# A nanobody against a Bacteroidota thioredoxin domain protein

A lysine on one of the target's helices stands out at this site, met by aromatic, polar and acidic side chains of the binder at once. The target is a thioredoxin domain-containing protein from Bacteroidota, possibly a single domain of it, and the binder is a nanobody (VHH). The structures and binding effects described here all come from computation rather than measurement.

Target sequence: MILKTTIGAVLIASAAWFSLESASEIDATTSFQSTQLIRLFEGGAELETPALRVGTAIGDLAPEIALNNPKGKPMNLSDLRGQLVLIDFWASWCGPCRRENPNVVNAYKKYKKAKFRSAEGFEVYSVSLDSDVDRWQAAIKKDKLEWKWHVSDLKRWNSEAAAVYGVNSIPMSFLIDENGVIVAKNLRGFELHRQIDQHVESF

Starting nanobody: QVQLQESGGGLVQAGGSLRLSCAVSGISVSDYNIYWYRQAPGKQRELVAIILNGDYKSYADSAKGRFTISRDNTKNTVYLQMDNLKPEDTAVYYCNATNDEDDYWGQGTQVTVSS

The two are predicted to dock like this:
Amino acid sequence: MILKTTIGAVLIASAAWFSLESASEIDATTSFQSTQLIRLFEGGAELETPALRVGTAIGDLAPEIALNNPKGKPMNLSDLRGQLVLIDFWASWCGPCRRENPNVVNAYKKYKKAKFRSAEGFEVYSVSLDSDVDRWQAAIKKDKLEWKWHVSDLKRWNSEAAAVYGVNSIPMSFLIDENGVIVAKNLRGFELHRQIDQHVESF
Amino acid sequence: QVQLQESGGGLVQAGGSLRLSCAVSGISVSDYNIYWYRQAPGKQRELVAIILNGDYKSYADSAKGRFTISRDNTKNTVYLQMDNLKPEDTAVYYCNATNDEDDYWGQGTQVTVSS
Repeated sequence: MILKTTIGAVLIASAAWFSLESASEIDATTSFQSTQLIRLFEGGAELETPALRVGTAIGDLAPEIALNNPKGKPMNLSDLRGQLVLIDFWASWCGPCRRENPNVVNAYKKYKKAKFRSAEGFEVYSVSLDSDVDRWQAAIKKDKLEWKWHVSDLKRWNSEAAAVYGVNSIPMSFLIDENGVIVAKNLRGFELHRQIDQHVESF
Repeated sequence: QVQLQESGGGLVQAGGSLRLSCAVSGISVSDYNIYWYRQAPGKQRELVAIILNGDYKSYADSAKGRFTISRDNTKNTVYLQMDNLKPEDTAVYYCNATNDEDDYWGQGTQVTVSS
């Protein structure tokens, strides 16, 4: 029965994610973490990091993406652990994406040369909503998207990655840190450069 | 060899203006993206203004409407016009020229805005 599976998934997911934010409803957290709050108040030296939630909010662990490049080789997002990563949702047919691509290229070229305070470097992980591998590759070449990490399931808006990330318009992007944690979203123009630059130690 | 030389800093009263110059030698500014940064004492360096290919210009929120970046390719010089200055704008200002292979920095010029 389809109904039983849907009900079970909803109940489990909602119960596990009471926010640690002070504005969340406290009644569900009374027994949760009174010990945790006392340790934070007492100086925080032994603060245990809670397990990160997988999700698309700032502070969440970014969901895995395991898709193929244009040659059919798997390219997993988790292979970029240790790097500051821009996850960039785009398509060859997307006019605004094509107009933003030079800005992403300029940011890539500048920040691939940077030393970061915590990350080992900077990478771009491009997720394409193309359905035609030839148009996808032609756009990569024409727009000079000269990084390794290009993936697609070739399903346009039926893309599983777009669904998991809640992407319903493009261009759309997520910046994740060396631990895979989302630190910024929807970066374009100046803000793309500024958000990456905040992580730079030196050039 | 490439040199970027900032000038035009100094002491100014709040509400005043300064024009910073970044004189460039050894390269053509038209071939480079230009970034203006600033760093206040005890603070991290922050990006203030950018001029990219095709003279696309953009600014930090703290600078919008007050600062204007420009370049003069005939003088090989980049400018940051800073109007309506505030004490929070006090910092050393750096110009940076970058392309695919190169990343050049000036030495910085001090801007001090007194209340």

Residues are numbered sequentially along each chain, without an antibody scheme. That lysine is target Lys110, which meets the binder's Tyr35, Tyr37, Asn96, Thr98 and Asp103. Target Lys109 and Lys113 face the CDR3 loop, while target Phe190 and His193 lie against CDR2 and the framework. Each trial makes one swap in the parent sequence, meaning the best design so far.

## 1. Y35D

Y35D, in CDR1, is predicted to diminish binding sharply. The binder's Tyr35 rests against target Lys110 and His193 and hydrogen bonds to the histidine. With aspartate, no reliable complex emerges. Its charge might suit the lysine, but it is probably too short to replace the ring.

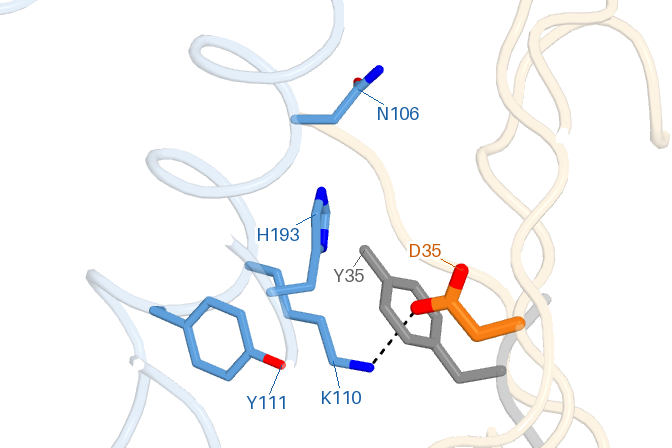
Y35D near target Lys110 and His193, with the old side chain gray, the new one orange and target residues blue. Each close-up shows one of several predicted models, with close polar atoms joined by dashes; the text follows the consensus of the predictions, so the two can differ.

## 2. Y35R

Y35R ranks far worse than the parent sequence. Arginine has length and hydrogen bond donors, yet the binder again cannot be placed with confidence. Since both charges fail, the space between target Lys110 and His193 seems to prefer a neutral ring.

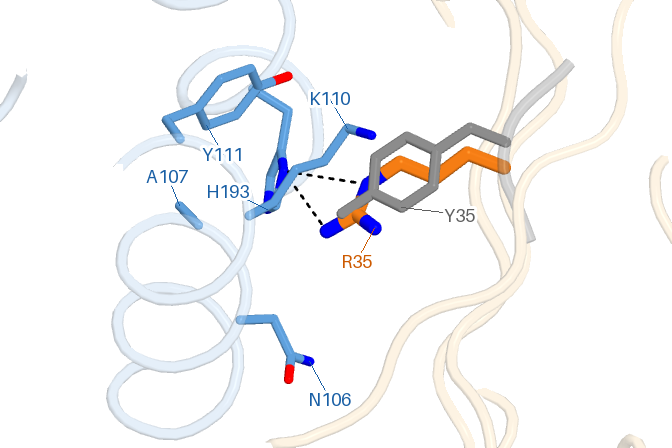
Y35R beside target Asn106, Lys110 and His193.

## 3. I50R

The calculation strongly disfavors I50R, in CDR2. The binder's Ile50 lies against the rings of target Phe190 and His193, whereas the variant has no dependable binding geometry. A long, charged side chain is probably costly to bury there.

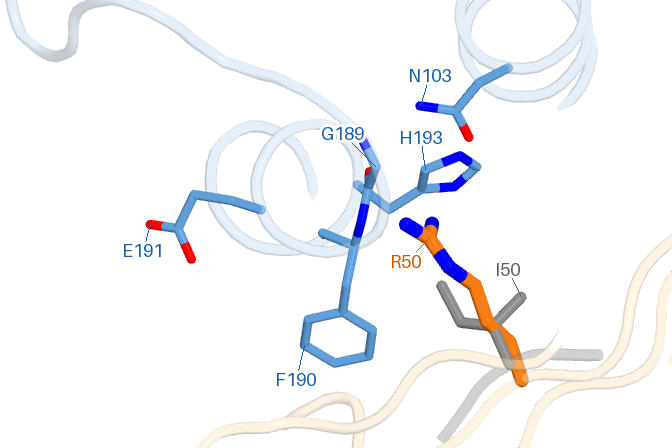
I50R laid onto the parent sequence's pose, near target Phe190, Glu191 and His193.

## 4. I34V

I34V, in CDR1, is predicted to boost binding and enters the parent sequence. Neither isoleucine nor the smaller valine keeps a steady contact with the target, so contacts do not explain the gain. An indirect effect on the neighboring binder Tyr35 is one possibility.

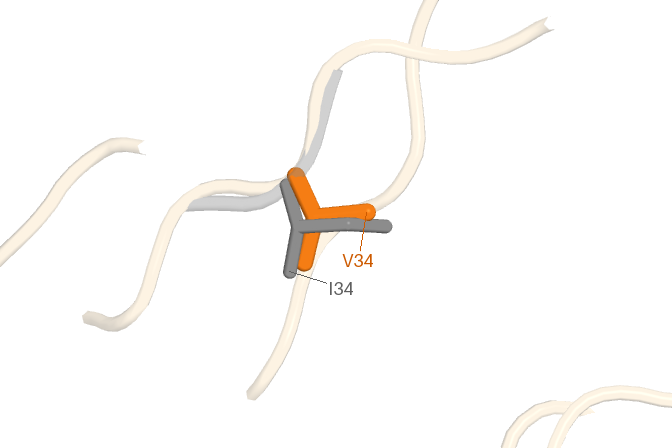
I34V, with no target residue near enough to be drawn.

## 5. D103Q

D103Q, in CDR3, gives a much poorer predicted binder. The binder's Asp103 forms a salt bridge with target Lys110 and leans on target Phe203. Glutamine keeps the packing but offers the lysine only a neutral hydrogen bond, and the loop's hydrogen bonds to target Lys110 and Lys113 rearrange. The missing charge is the likely cause.

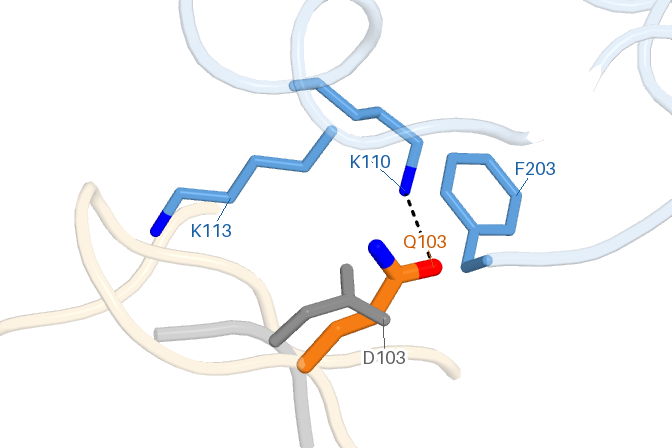
D103Q with target Lys110, Lys113 and Phe203.

## 6. S58K

S58K, in CDR2, is expected to hurt binding badly. Serine and lysine both touch target Phe190, so the contacts leave the loss unexplained. Extra bulk or positive charge may be unwelcome beside this ring.

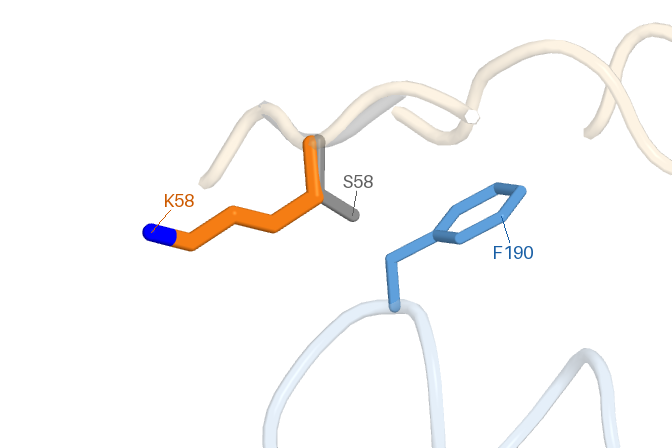
S58K next to target Phe190.

## 7. T98D

T98D, in CDR3, ranks about level with the parent sequence and is not kept. The binder's Thr98 sits against target Lys110 and hydrogen bonds to target Lys113. Aspartate preserves the packing and forms salt bridges with both. The cost of stripping water from these charges may cancel their attraction.

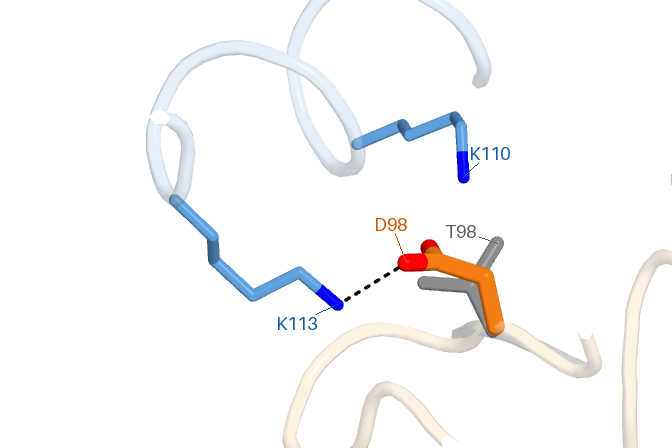
T98D with target Lys110 and Lys113.

## 8. D100T

D100T, in CDR3, is strongly disfavored by the calculation. The binder's Asp100 lies against target Lys109, with which it also forms a salt bridge in the starting model. Threonine makes a hydrogen bond to that lysine, apparently a poor substitute for a nearby negative charge.

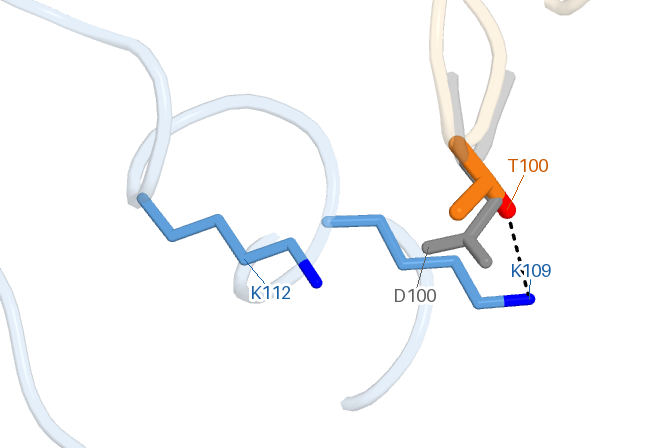
D100T near target Lys109 and Lys112.

## 9. Y35G

Predicted binding falls steeply with Y35G. Glycine removes the side chain that spans target Lys110 and His193, and no trustworthy complex results. Because this swap adds no charge, loss of the tyrosine itself is the simplest reading of all three failures here.

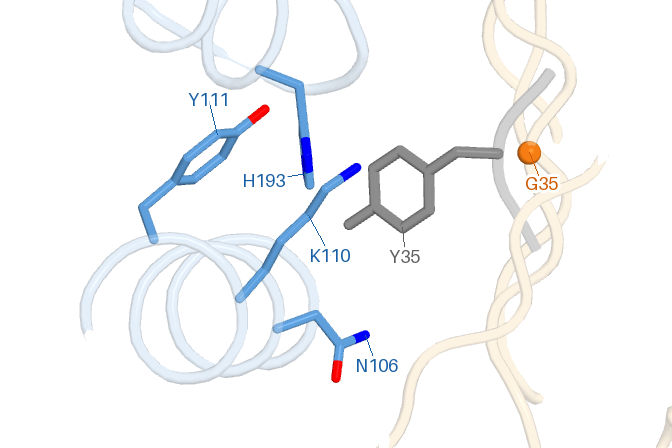
Y35G near target Lys110, Tyr111 and His193.

## 10. D100V

D100V ranks far worse. Valine touches target Lys109 as aspartate does, which suggests that packing alone is not enough at this position.

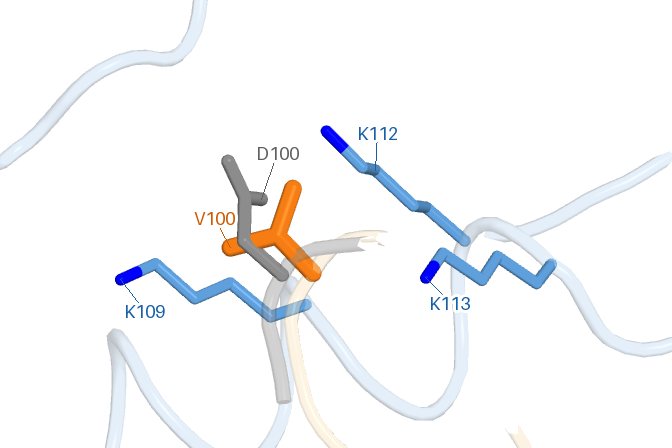
D100V with target Lys109, Lys112 and Lys113.

## 11. D100Y

D100Y is a poorer predicted binder, though by less than the threonine and valine variants. Tyrosine also lies against target Lys109, and its broad ring may recover part of the loss. All three replacements are neutral, pointing to a preference for an acid.

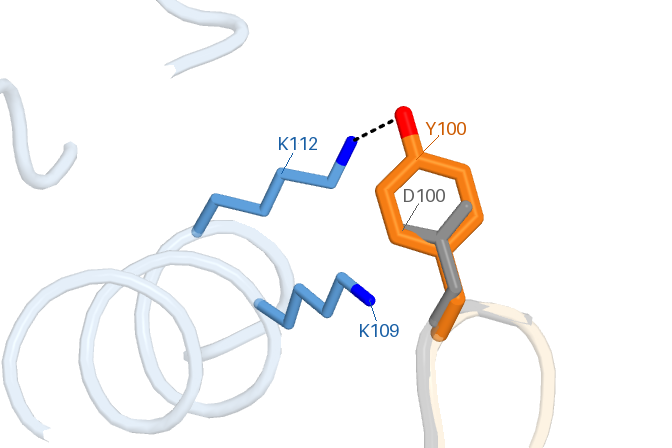
D100Y beside target Lys109 and Lys112.

## 12. L52Y

L52Y, in CDR2, is expected to hurt binding. The binder's Leu52 rests on target Asn106. Tyrosine keeps that contact, hydrogen bonds to target Asn103 and His193, and presses against the histidine. Meanwhile the binder's Tyr35 loses its packing with that same histidine, so the new contacts may displace a more valuable one.

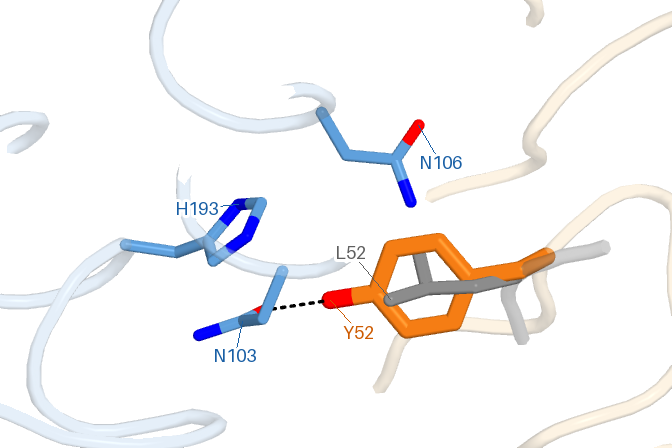
L52Y with target Asn103, Asn106 and His193.

## 13. L52N

L52N is predicted to diminish binding greatly. Asparagine only grazes target Asn106, where leucine packs. The binder's Thr98 also loses its hydrogen bond to target Lys113, while binder Gln44 gains one to the backbone of target Gln198. Taken with L52Y, this suggests that a medium-sized nonpolar side chain fits best.

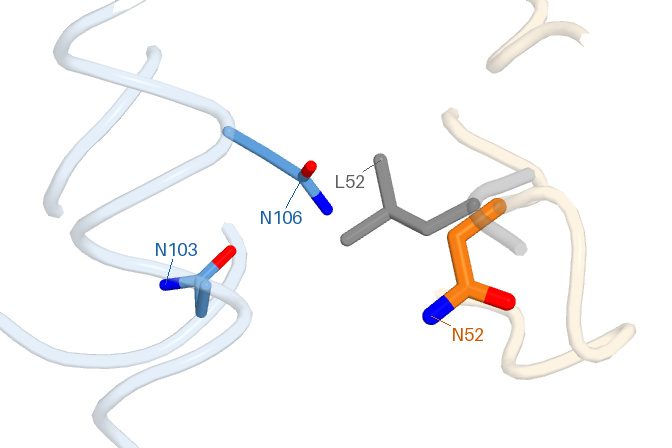
L52N near target Asn103 and Asn106.

## 14. N33S

The calculation favors N33S, in CDR1, and it joins I34V in the parent sequence. Asparagine hydrogen bonds to target Asn106, whereas serine hardly reaches it. The contacts do not account for the gain, though a smaller residue might ease crowding.

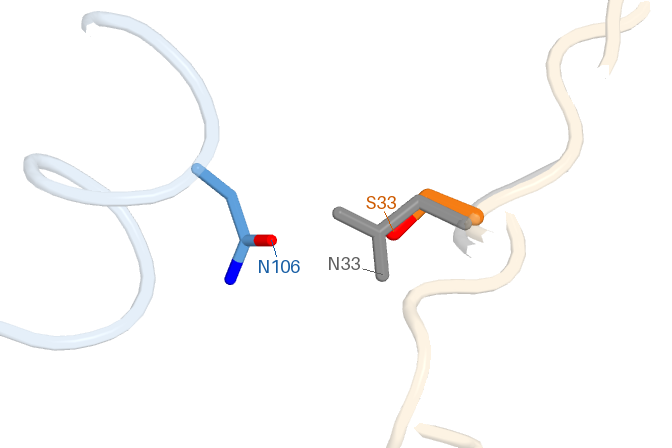
N33S beside target Asn106.

## 15. D103E

D103E leaves predicted binding essentially unchanged, so aspartate stays. Glutamate retains the salt bridge to target Lys110 and the contact with target Phe203, and adds a salt bridge to target Lys113. Keeping the charge seems to matter more than the acid's length.

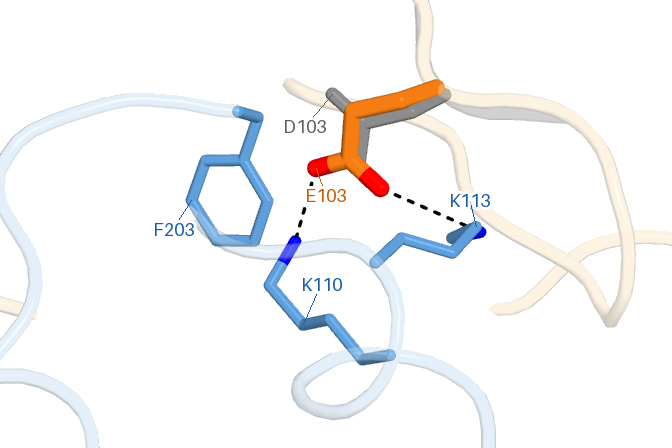
D103E with target Lys110, Lys113 and Phe203.

## 16. D103S

With D103S, the design ranks far worse. Short, neutral serine holds neither target Lys110 nor target Phe203. Alongside the glutamine and glutamate results, this supports a need for negative charge here.

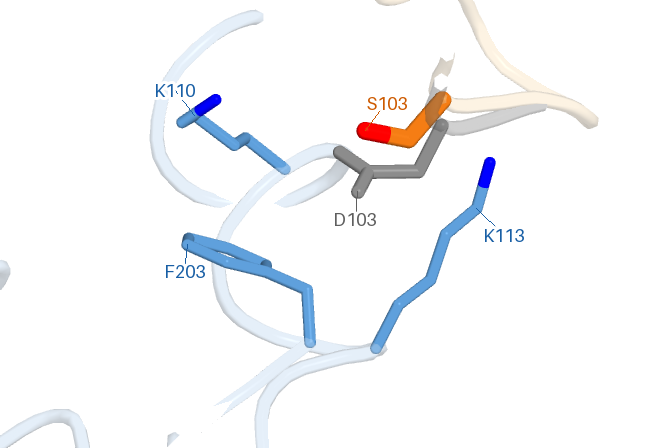
D103S near target Lys110, Lys113 and Phe203.

## 17. S33P

S33P makes a far poorer predicted binder. Both residues merely brush target Asn106, so the contacts offer no explanation. Proline restricts the backbone and lacks an amide hydrogen, which could distort CDR1 near the binder's Tyr35.

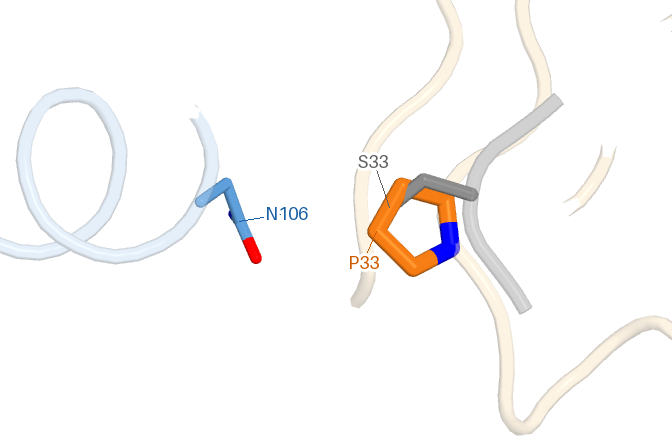
S33P next to target Asn106.

## 18. N53D

N53D, in CDR2, is expected to help binding and is carried forward. Asparagine has no lasting contact with the target, while aspartate lightly touches target Asn106 and Lys109. No salt bridge appears, but longer-range attraction to the lysine is a plausible contributor.

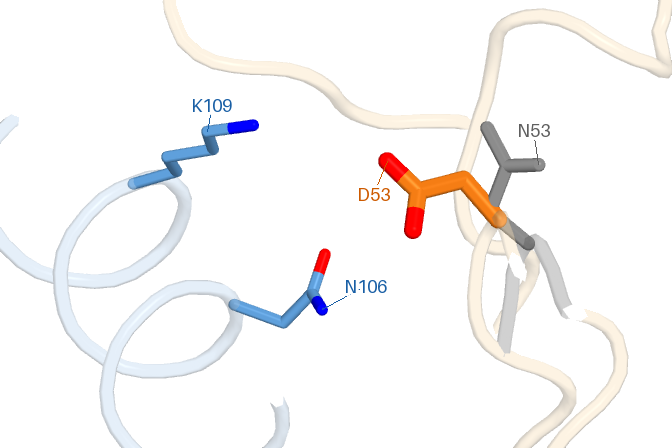
N53D with target Asn106 and Lys109.

## The resulting design

The best design overall is N33S+I34V+N53D, which ranks far better than the start. Its interface is predicted with confidence, and in this model the binder's Ser33 does hydrogen bond to target Asn106.

Final nanobody: QVQLQESGGGLVQAGGSLRLSCAVSGISVSDYSVYWYRQAPGKQRELVAIILDGDYKSYADSAKGRFTISRDNTKNTVYLQMDNLKPEDTAVYYCNATNDEDDYWGQGTQVTVSS

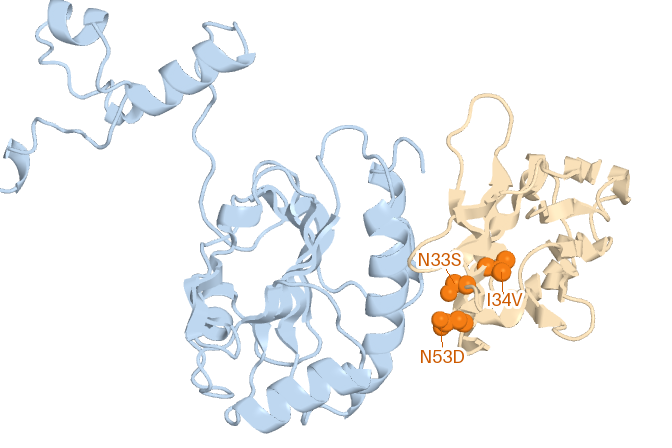
The whole final complex, with the target pale blue, the binder pale orange and the side chains of N33S+I34V+N53D as orange spheres.

## What this target wants from a binder

The predictions favor an aromatic and nonpolar center: binder Tyr35 against target Lys110 and His193, binder Ile50 against target Phe190 and His193, and binder Leu52 on target Asn106. Around it, they favor acids facing the target's lysines, with aspartate or glutamate at binder position 103 and aspartate at 100 and 53. Binder position 98 accepts threonine or aspartate, while serine at 33 and 58 and valine at 34 are the best of those tried.

The binder's framework also contributes in the models, with Tyr37 and Arg45 meeting target Asp197, binder Leu47 on target Phe190 and His193, and binder Trp105 on target Phe203. No swap tests these positions.

On the binder, the calculations argue against replacing Tyr35, neutralizing 100 or 103, putting long basic residues at 50 or 58, making 52 bulkier or polar, and placing proline at 33. Extra hydrogen bonds or salt bridges do not by themselves improve predicted binding. The favored swaps here are modest changes beside the main contacts that leave those contacts in place.